Nanobody substitutions against a DUF6017 domain-containing protein

A tyrosine on the target's N-terminal helix stands out as the only aromatic residue in a largely helical site, rich in charged and aliphatic side chains. The target is a DUF6017 domain-containing protein from Eubacteriales, possibly just one domain of it. Nothing here was measured: the structures were predicted, and each outcome was computed from the modelled interface.

Target: MDRIELTDAYREIIKENIEYDCMVSRYGKERLDETMELMLEVVLSKRPYIRIAGDDFPREVVKGRFLKINSGHLEYVFDCIDKNTTKVGNIKAYLMAALYNAPATMDSYYRAEVNHDLYGC

Starting nanobody: QVQLQESGGGLVQPGGSLRLSCAASGSITSLTVVGWYRQAPGKQREPVAISQDEDRIRYAEPVKGRFTISRDNAQNKVYLQMNSLKPEDTAVYYCWLDDISETDPSWGQGTQVTVSS

The predicted pose of the binder on its target:
């Protein structure tokens, strides 16, 4: 498989995972495409380590986490970005870190919310 | 580098069925992306089916409802069940996989499928 075919395969994977057709009407083509292309760059990386928020992580860990990103994770990340009034010197690195952490952060949030509903805590 | 070998291709009449097999020399896990591509003469290779894991499967529109990708991780095999075959399904079918721990995907050598009356 050449790099063009591999790139196209993962672009379609990412589009399905994030529900691109639904999300594009909400966030606009430009913003969503920029985010998707960043995710694609990470997933296709050949480097043994990928830098996230100043730390190096094994490629397989980062790729695996990025392939789990869904539309809910994107909504969370975009909401966080839109509420952030602080200027960001490196928006690409900020977006990478936010995307990398979204599944873990949202899982912790949902777990706390579920426990509250079930136990009244 | 994982090596792949396809089998099960052949000549079949329209409306017929074939089951393609792909044997992998290495482990297929829940972190292994697998798929099938096809290439008709004079055309670009195109995706047929992609399995991200056991639960997340995508089909190209022309084959939806007719083709089913599956995997047997214990035996390191990938399958493509092709039903209701049409002449436009005639192509060389390639198995591929991308192990999350590898830098490049693996391709098979391809198996010919010919759908003709």
């Amino acid at each position: 498989m050449d790099r063009i075919e591999l790139t196209d395969a993962y672009r379609e994977i990412i589009k399905e995972n994030i529900e691109y057709d639904c999300m594009v009407s909400r966030y606009g083509k430009e913003r969503l495409d920029e985010t998707m292309e960043l995710m694609l760059e990470v997933v296709l990386s050949k480097r043994p380590y990928i830098r996230i928020a100043g730390d190096d992580f094994p490629r397989e860990v980062v790729k695996g986490r990025f392939l789990k990103i869904n539309s809910g994770h994107l909504e969370y990340v975009f909401d966080c970005i839109d509420k952030n009034t602080t200027k960001v010197g490196n928006i690409k690195a900020y977006l990478m870190a936010a995307l990398y952490n979204a599944p873990a952060t949202m899982d912790s949030y949902y777990r706390a919310e579920v426990n509250h509903d079930l136990y009244g805590c | 580098q994982v090596q792949l070998q396809e089998s099960g291709g052949g000549l079949v009449q329209p409306g017929g069925s074939l089951r393609l097999s792909c044997a992998a020399s290495g482990s297929i896990t829940s972190l292994t992306v697998v798929g099938w591509y096809r290439q008709a003469p004079g055309k670009q290779r195109e995706p047929v089916a992609i399995s991200q894991d056991e639960d997340r499967i995508r089909y190209a529109e022309p084959v939806k409802g007719r083709f089913t990708i599956s995997r047997d991780n214990a035996q390191n095999k990938v399958y493509l069940q092709m039903n209701s075959l049409k002449p436009e399904d005639t192509a060389v079918y390639y198995c591929w996989l991308d192990d999350i721990s590898e830098t490049d995907p693996s391709w098979g050598q391809g198996t010919q499928v010919t759908v003709s009356s």

Numbering runs sequentially along each chain, without an antibody scheme. Every substitution was in the nanobody, and each round was built on and compared with the current lead, the best design up to that point.

1. I57K+R58M changed CDR2, where Ile57 had no lasting target contact and Arg58 formed salt bridges with target Glu12 and Glu16. The pair ranked higher and became the current lead. Lys57 made no consistent contact either, while Met58 lay against both glutamates and target Ile13. Nonpolar contact may have compensated for the salt bridges, though neither substitution was tested alone.

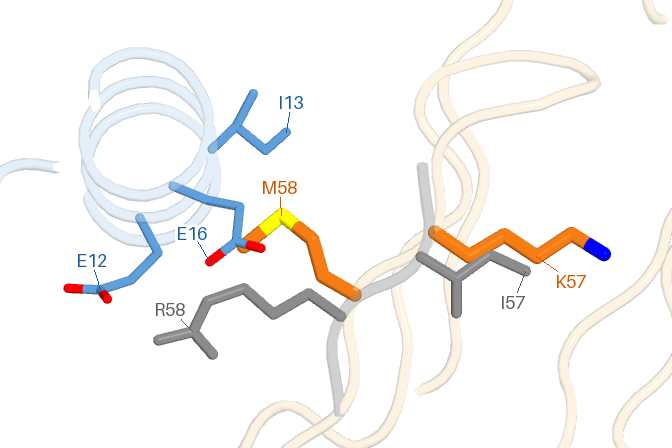
R58M and I57K beside target Glu12, Ile13 and Glu16, with old side chains gray, new ones orange and target residues blue. The close-ups each come from a single predicted structure, whose polar contacts are dashed; the discussion ignores those that don't recur across predictions.

2. I100W replaced a CDR3 isoleucine that touched target Glu60 and Lys63 and hydrogen-bonded through its backbone to target Arg59. This gave a predicted gain and was kept. Trp100 preserved those contacts and extended to target Gly64 and Leu67, probably covering more nonpolar surface along that helix.

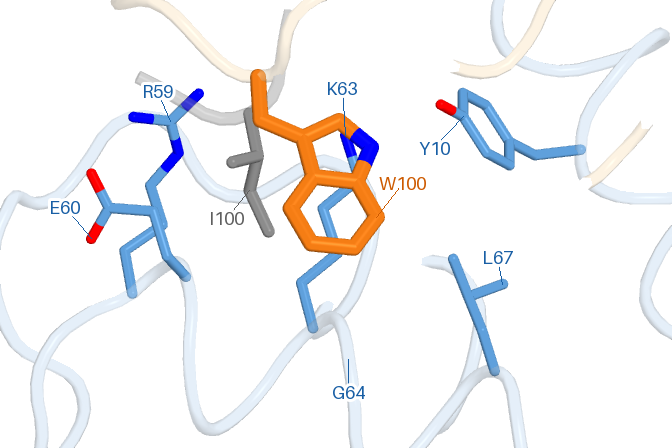
I100W with target Tyr10, Arg59, Glu60, Lys63, Gly64 and Leu67.

3. M58T shortened the CDR2 side chain resting on target Glu12, Ile13 and Glu16. The ranking hardly moved, so methionine stayed. Thr58 no longer reached Ile13, but nanobody framework residue Tyr37 gained hydrogen bonds to the backbone of target Glu5 and Ala9, perhaps an even trade.

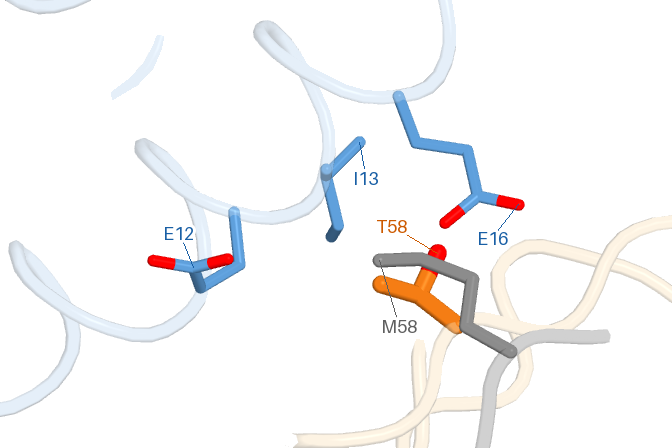
M58T near target Glu12, Ile13 and Glu16.

4. I50N+W100L altered CDR2's Ile50, which touched target Ile13, and Trp100, which spanned target Glu60 to Leu67. Predicted affinity was higher, and both were carried forward. Asn50 still met Ile13. Leu100 held Glu60, Lys63 and Leu67 but lost Gly64 and the backbone bond to Arg59, while nanobody Leu31 picked up Glu60. Leucine seemed long enough for this patch, but the credit could not be divided.

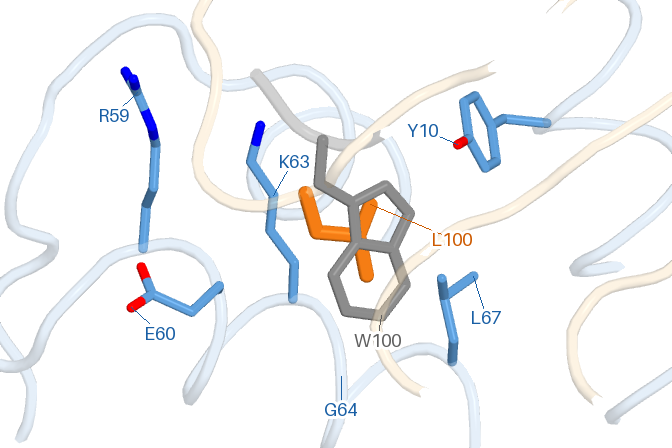
W100L with target Tyr10, Arg59, Glu60, Lys63, Gly64 and Leu67.

5. S101Y+E102Y put two aromatics into CDR3. Ser101 had touched target Glu60 and made a backbone hydrogen bond to target Arg59, while Glu102 only grazed Arg59 and Lys63. The design ranked lower and was dropped. The tyrosines added no contacts, and nanobody Thr103 lost its hydrogen bond to Arg59, suggesting a disturbed loop.

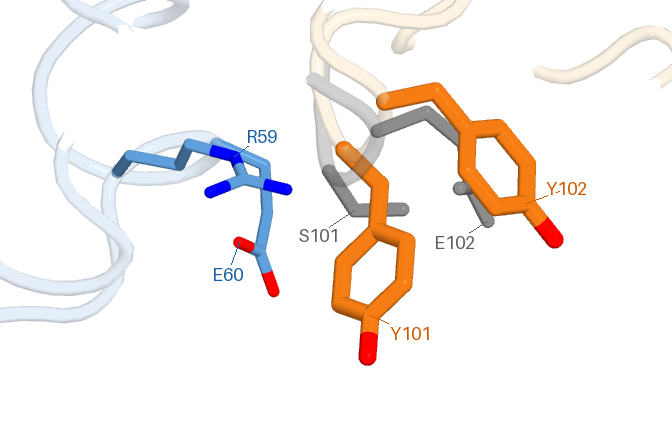
S101Y and E102Y beside target Arg59 and Glu60.

6. R56Q removed the CDR2 arginine that hydrogen-bonded to the backbone of target Leu67. A large predicted loss followed, leaving the current lead in place. Gln56 only brushed target Asn17 and Leu67, and several CDR1 and CDR3 contacts vanished. Shorter and uncharged, glutamine probably could not anchor this edge of the site.

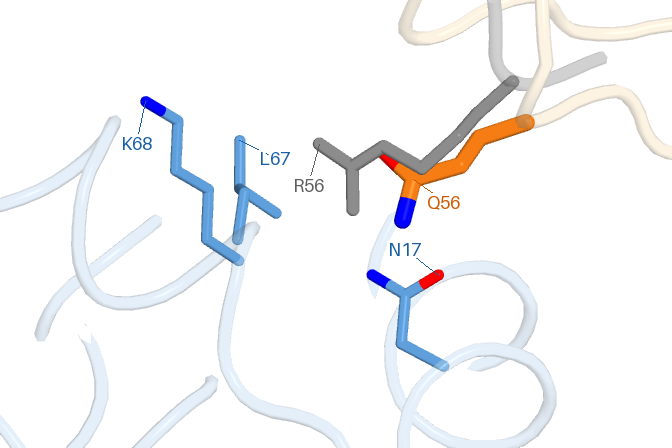
R56Q with target Asn17, Leu67 and Lys68.

7. M58T was tried again, now alongside Asn50 and Leu100, with Met58 still lying against target Glu12, Ile13 and Glu16. This time it ranked higher and became the current lead. Thr58 touched only Glu12, while in the framework Tyr37 gained a backbone bond to target Ala9 and Pro47 met target Asp8. The smaller residue may have let the framework settle closer, but Tyr37 had made similar gains in round 3, so the contacts did not fully explain the difference.

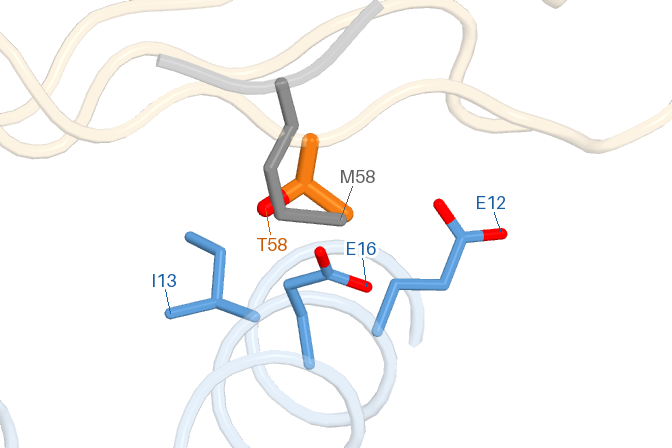
M58T beside target Glu12, Ile13 and Glu16.

8. Y59W+D104N changed CDR2's Tyr59, which skimmed target Glu12, and CDR3's Asp104, which formed a salt bridge with target Lys46 but sat near the like charge of target Asp2. Predicted affinity was about the same, and neither was kept. Trp59 found no regular partner, and Asn104 made only faint contact with Asp2 and Lys46. Removing the charge plausibly cancelled an attraction and a repulsion together.

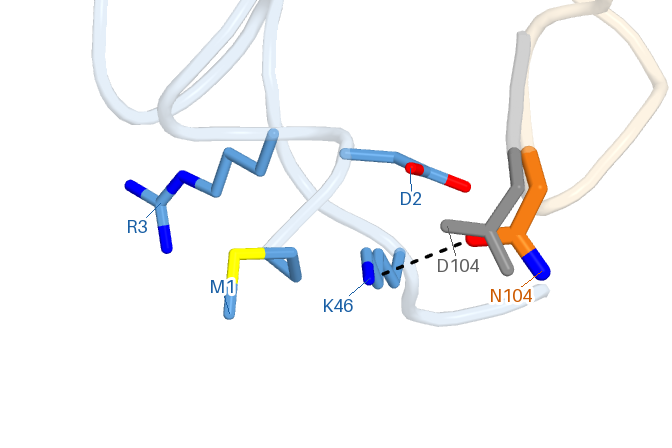
D104N with target Met1, Asp2, Arg3 and Lys46.

9. Q52W+E102D replaced CDR2's Gln52, which touched target Ile13 and hydrogen-bonded to target Asn17, and Glu102, whose backbone now bonded to target Arg3. The design ranked level with the current lead and was set aside. Both new residues kept those interactions, and Trp52 added contact with Glu16 and Asn17. Nanobody Arg56 switched its hydrogen bond from Leu67 to Asn17, and nanobody Asp53 paired with target Lys68. Contacts seemed to be redistributed without net benefit.

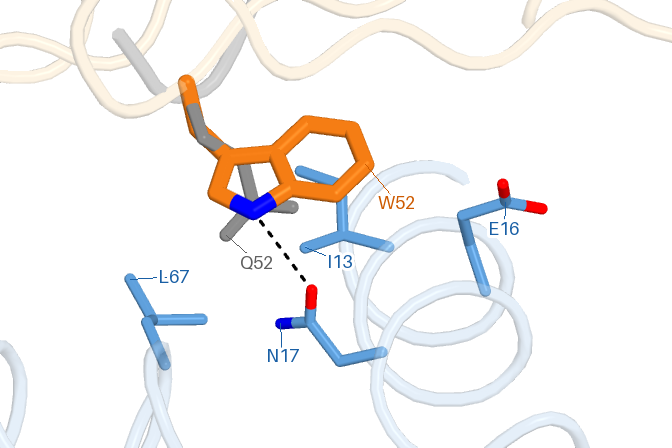
Q52W with target Ile13, Glu16, Asn17 and Leu67.

10. D98M+L100S changed two CDR3 residues. Asp98 had formed a salt bridge with target Arg3, touched target Leu6 and hydrogen-bonded to target Tyr10, while Leu100 covered target Glu60, Lys63 and Leu67. The result ranked far lower and was discarded. The nanobody could not be placed reliably, so no new contacts could be read. Losing the carboxylate, the nonpolar cover or both may have been responsible.

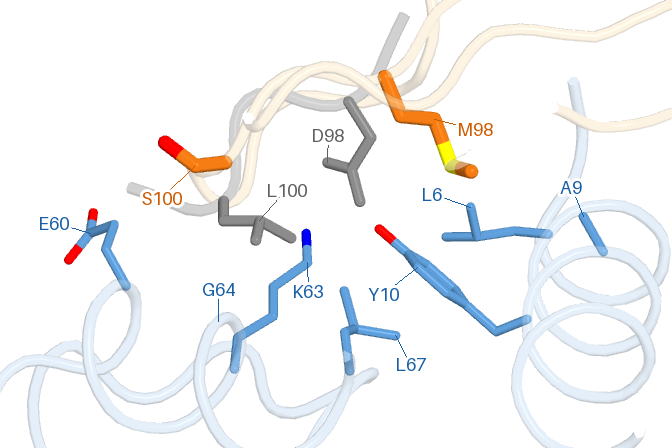
L100S and D98M with target Leu6, Ala9, Tyr10, Glu60, Lys63, Gly64 and Leu67.

11. D98Q+S101R neutralised the partner of target Arg3 and Tyr10 and replaced the serine beside target Arg59 and Glu60. Predicted affinity was far lower, and the current lead stood. Again the modelled complex was too uncertain to interpret. Added positive charge might suit a surface bearing Arg3, Arg59 and Lys63 poorly. Losing Asp98 was common to this round and the previous one, although it was never isolated.

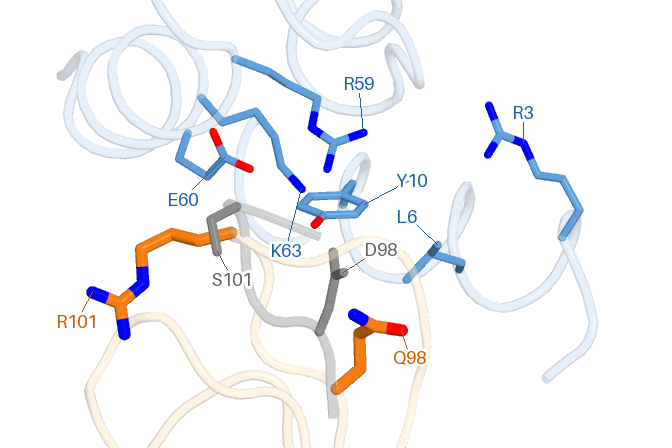
D98Q and S101R with target Arg3, Leu6, Tyr10, Arg59, Glu60 and Lys63.

12. S101F+T103S changed Ser101, beside target Arg59 and Glu60, and CDR3's Thr103, which touched target Lys46 and hydrogen-bonded to Arg59 and, through its backbone, to Arg3. The pair brought a predicted loss and was not retained. Phe101 merely matched serine's contacts, and Ser103 kept only the Arg3 bond. Threonine's methyl group may have helped position its hydroxyl, or the new ring may have shifted the loop.

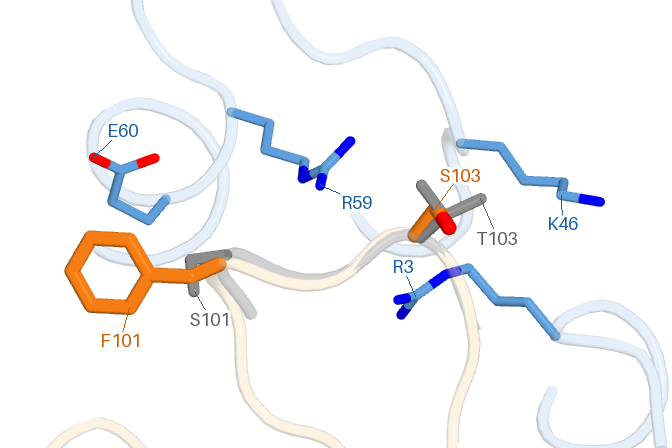
T103S and S101F with target Arg3, Lys46, Arg59 and Glu60.

13. W96L shrank the CDR3 tryptophan lying over target Leu6 and Ala9. It ranked lower, so tryptophan remained. Leu96 reached only Leu6, nanobody Tyr37 lost its bonds to the target backbone, and nanobody Asp98 lost its salt bridge to Arg3. The broad ring probably filled the space above the small alanine and supported its neighbours.

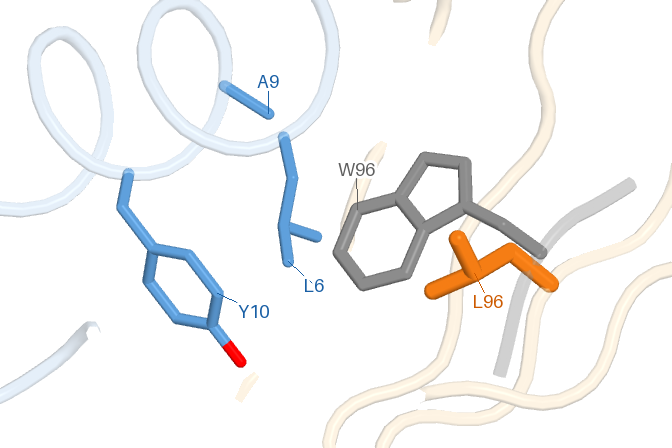
W96L with target Leu6, Ala9 and Tyr10.

14. R56Q was repeated with Thr58 present, again replacing the arginine bonded to the backbone of target Leu67. Predicted affinity was much lower, and the substitution was rejected. Gln56 just grazed target Asn17, and nanobody Asp98 lost hold of target Arg3 and Leu6. As in round 6, the effect spread beyond CDR2, suggesting that arginine steadied the whole pose.

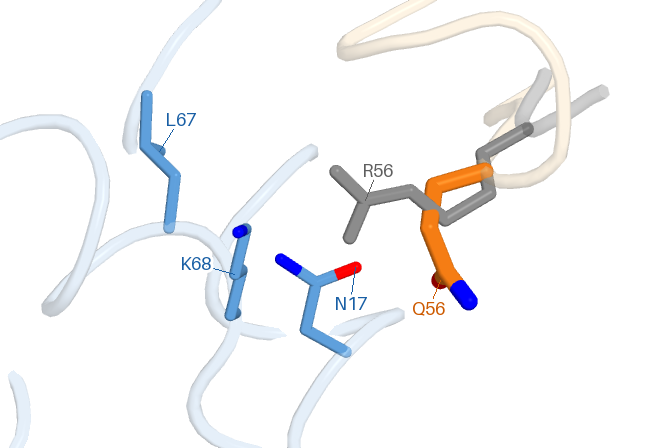
R56Q beside target Asn17, Leu67 and Lys68.

15. L100I+S101G altered Leu100, on target Glu60, Lys63 and Leu67, and Ser101, on target Arg59 and Glu60. This was a predicted loss and went no further. Ile100 fell short of Leu67, as it had in the starting design, and Gly101 kept the backbone bond to Arg59 but lost Glu60. Reduced coverage or a looser loop could account for the result.

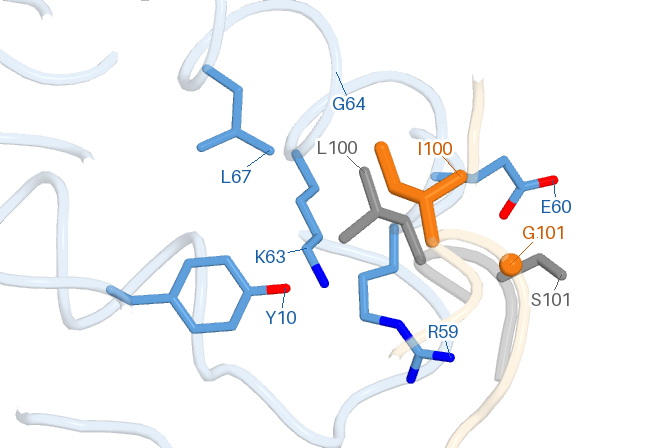
L100I and S101G with target Tyr10, Arg59, Glu60, Lys63, Gly64 and Leu67.

16. N50G removed a CDR2 side chain touching target Ile13. The ranking was essentially unchanged, and asparagine stayed. Gly50 made no persistent contact, but nanobody Thr58 now reached Ile13, possibly filling in for it.

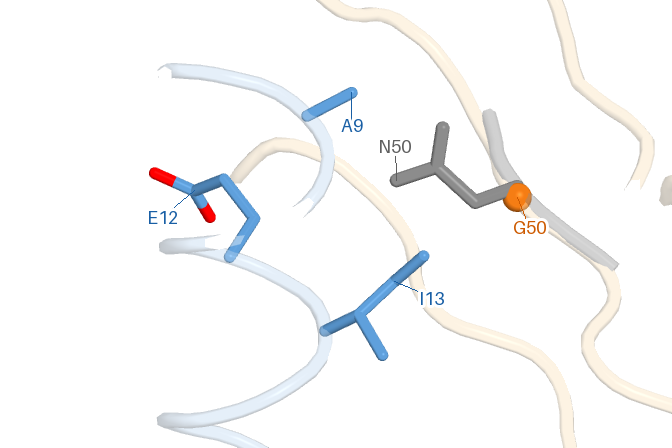
N50G with target Ala9, Glu12 and Ile13.

The best design came from round 7. Carrying I50N+I57K+R58T+I100L, it ranked far higher than the start and had a confidently predicted interface.

Final nanobody: QVQLQESGGGLVQPGGSLRLSCAASGSITSLTVVGWYRQAPGKQREPVANSQDEDRKTYAEPVKGRFTISRDNAQNKVYLQMNSLKPEDTAVYYCWLDDLSETDPSWGQGTQVTVSS

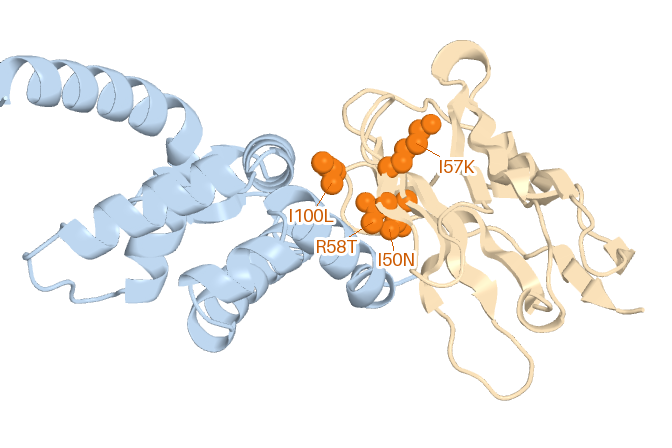
The final complex, with the target pale blue, the nanobody pale orange and side chains that differ from the start as orange spheres.

The predictions favor a binder that grips both the target's N-terminal helix and its Arg59 to Leu67 stretch. The clearest preferences are a long, positive arginine at nanobody position 56, near target Leu67 and Asn17, and a broad aromatic at 96 over target Leu6 and Ala9. Position 100 appears to want a hydrophobic side chain that reaches Leu67, such as leucine or tryptophan. Framework Tyr37 adds hydrogen bonds to the target backbone.

On the weaker evidence of paired substitutions, the predictions also favor aspartate at 98 for target Arg3 and Tyr10, serine at 101 and threonine at 103. Position 58 can do without salt bridges, with threonine preferred in the later background, and positions 50, 52, 59 and 104 look more tolerant. They argue against shortening and neutralising Arg56, shrinking Trp96, removing the charge at 98, or adding bulk at 101 that brings no new contact.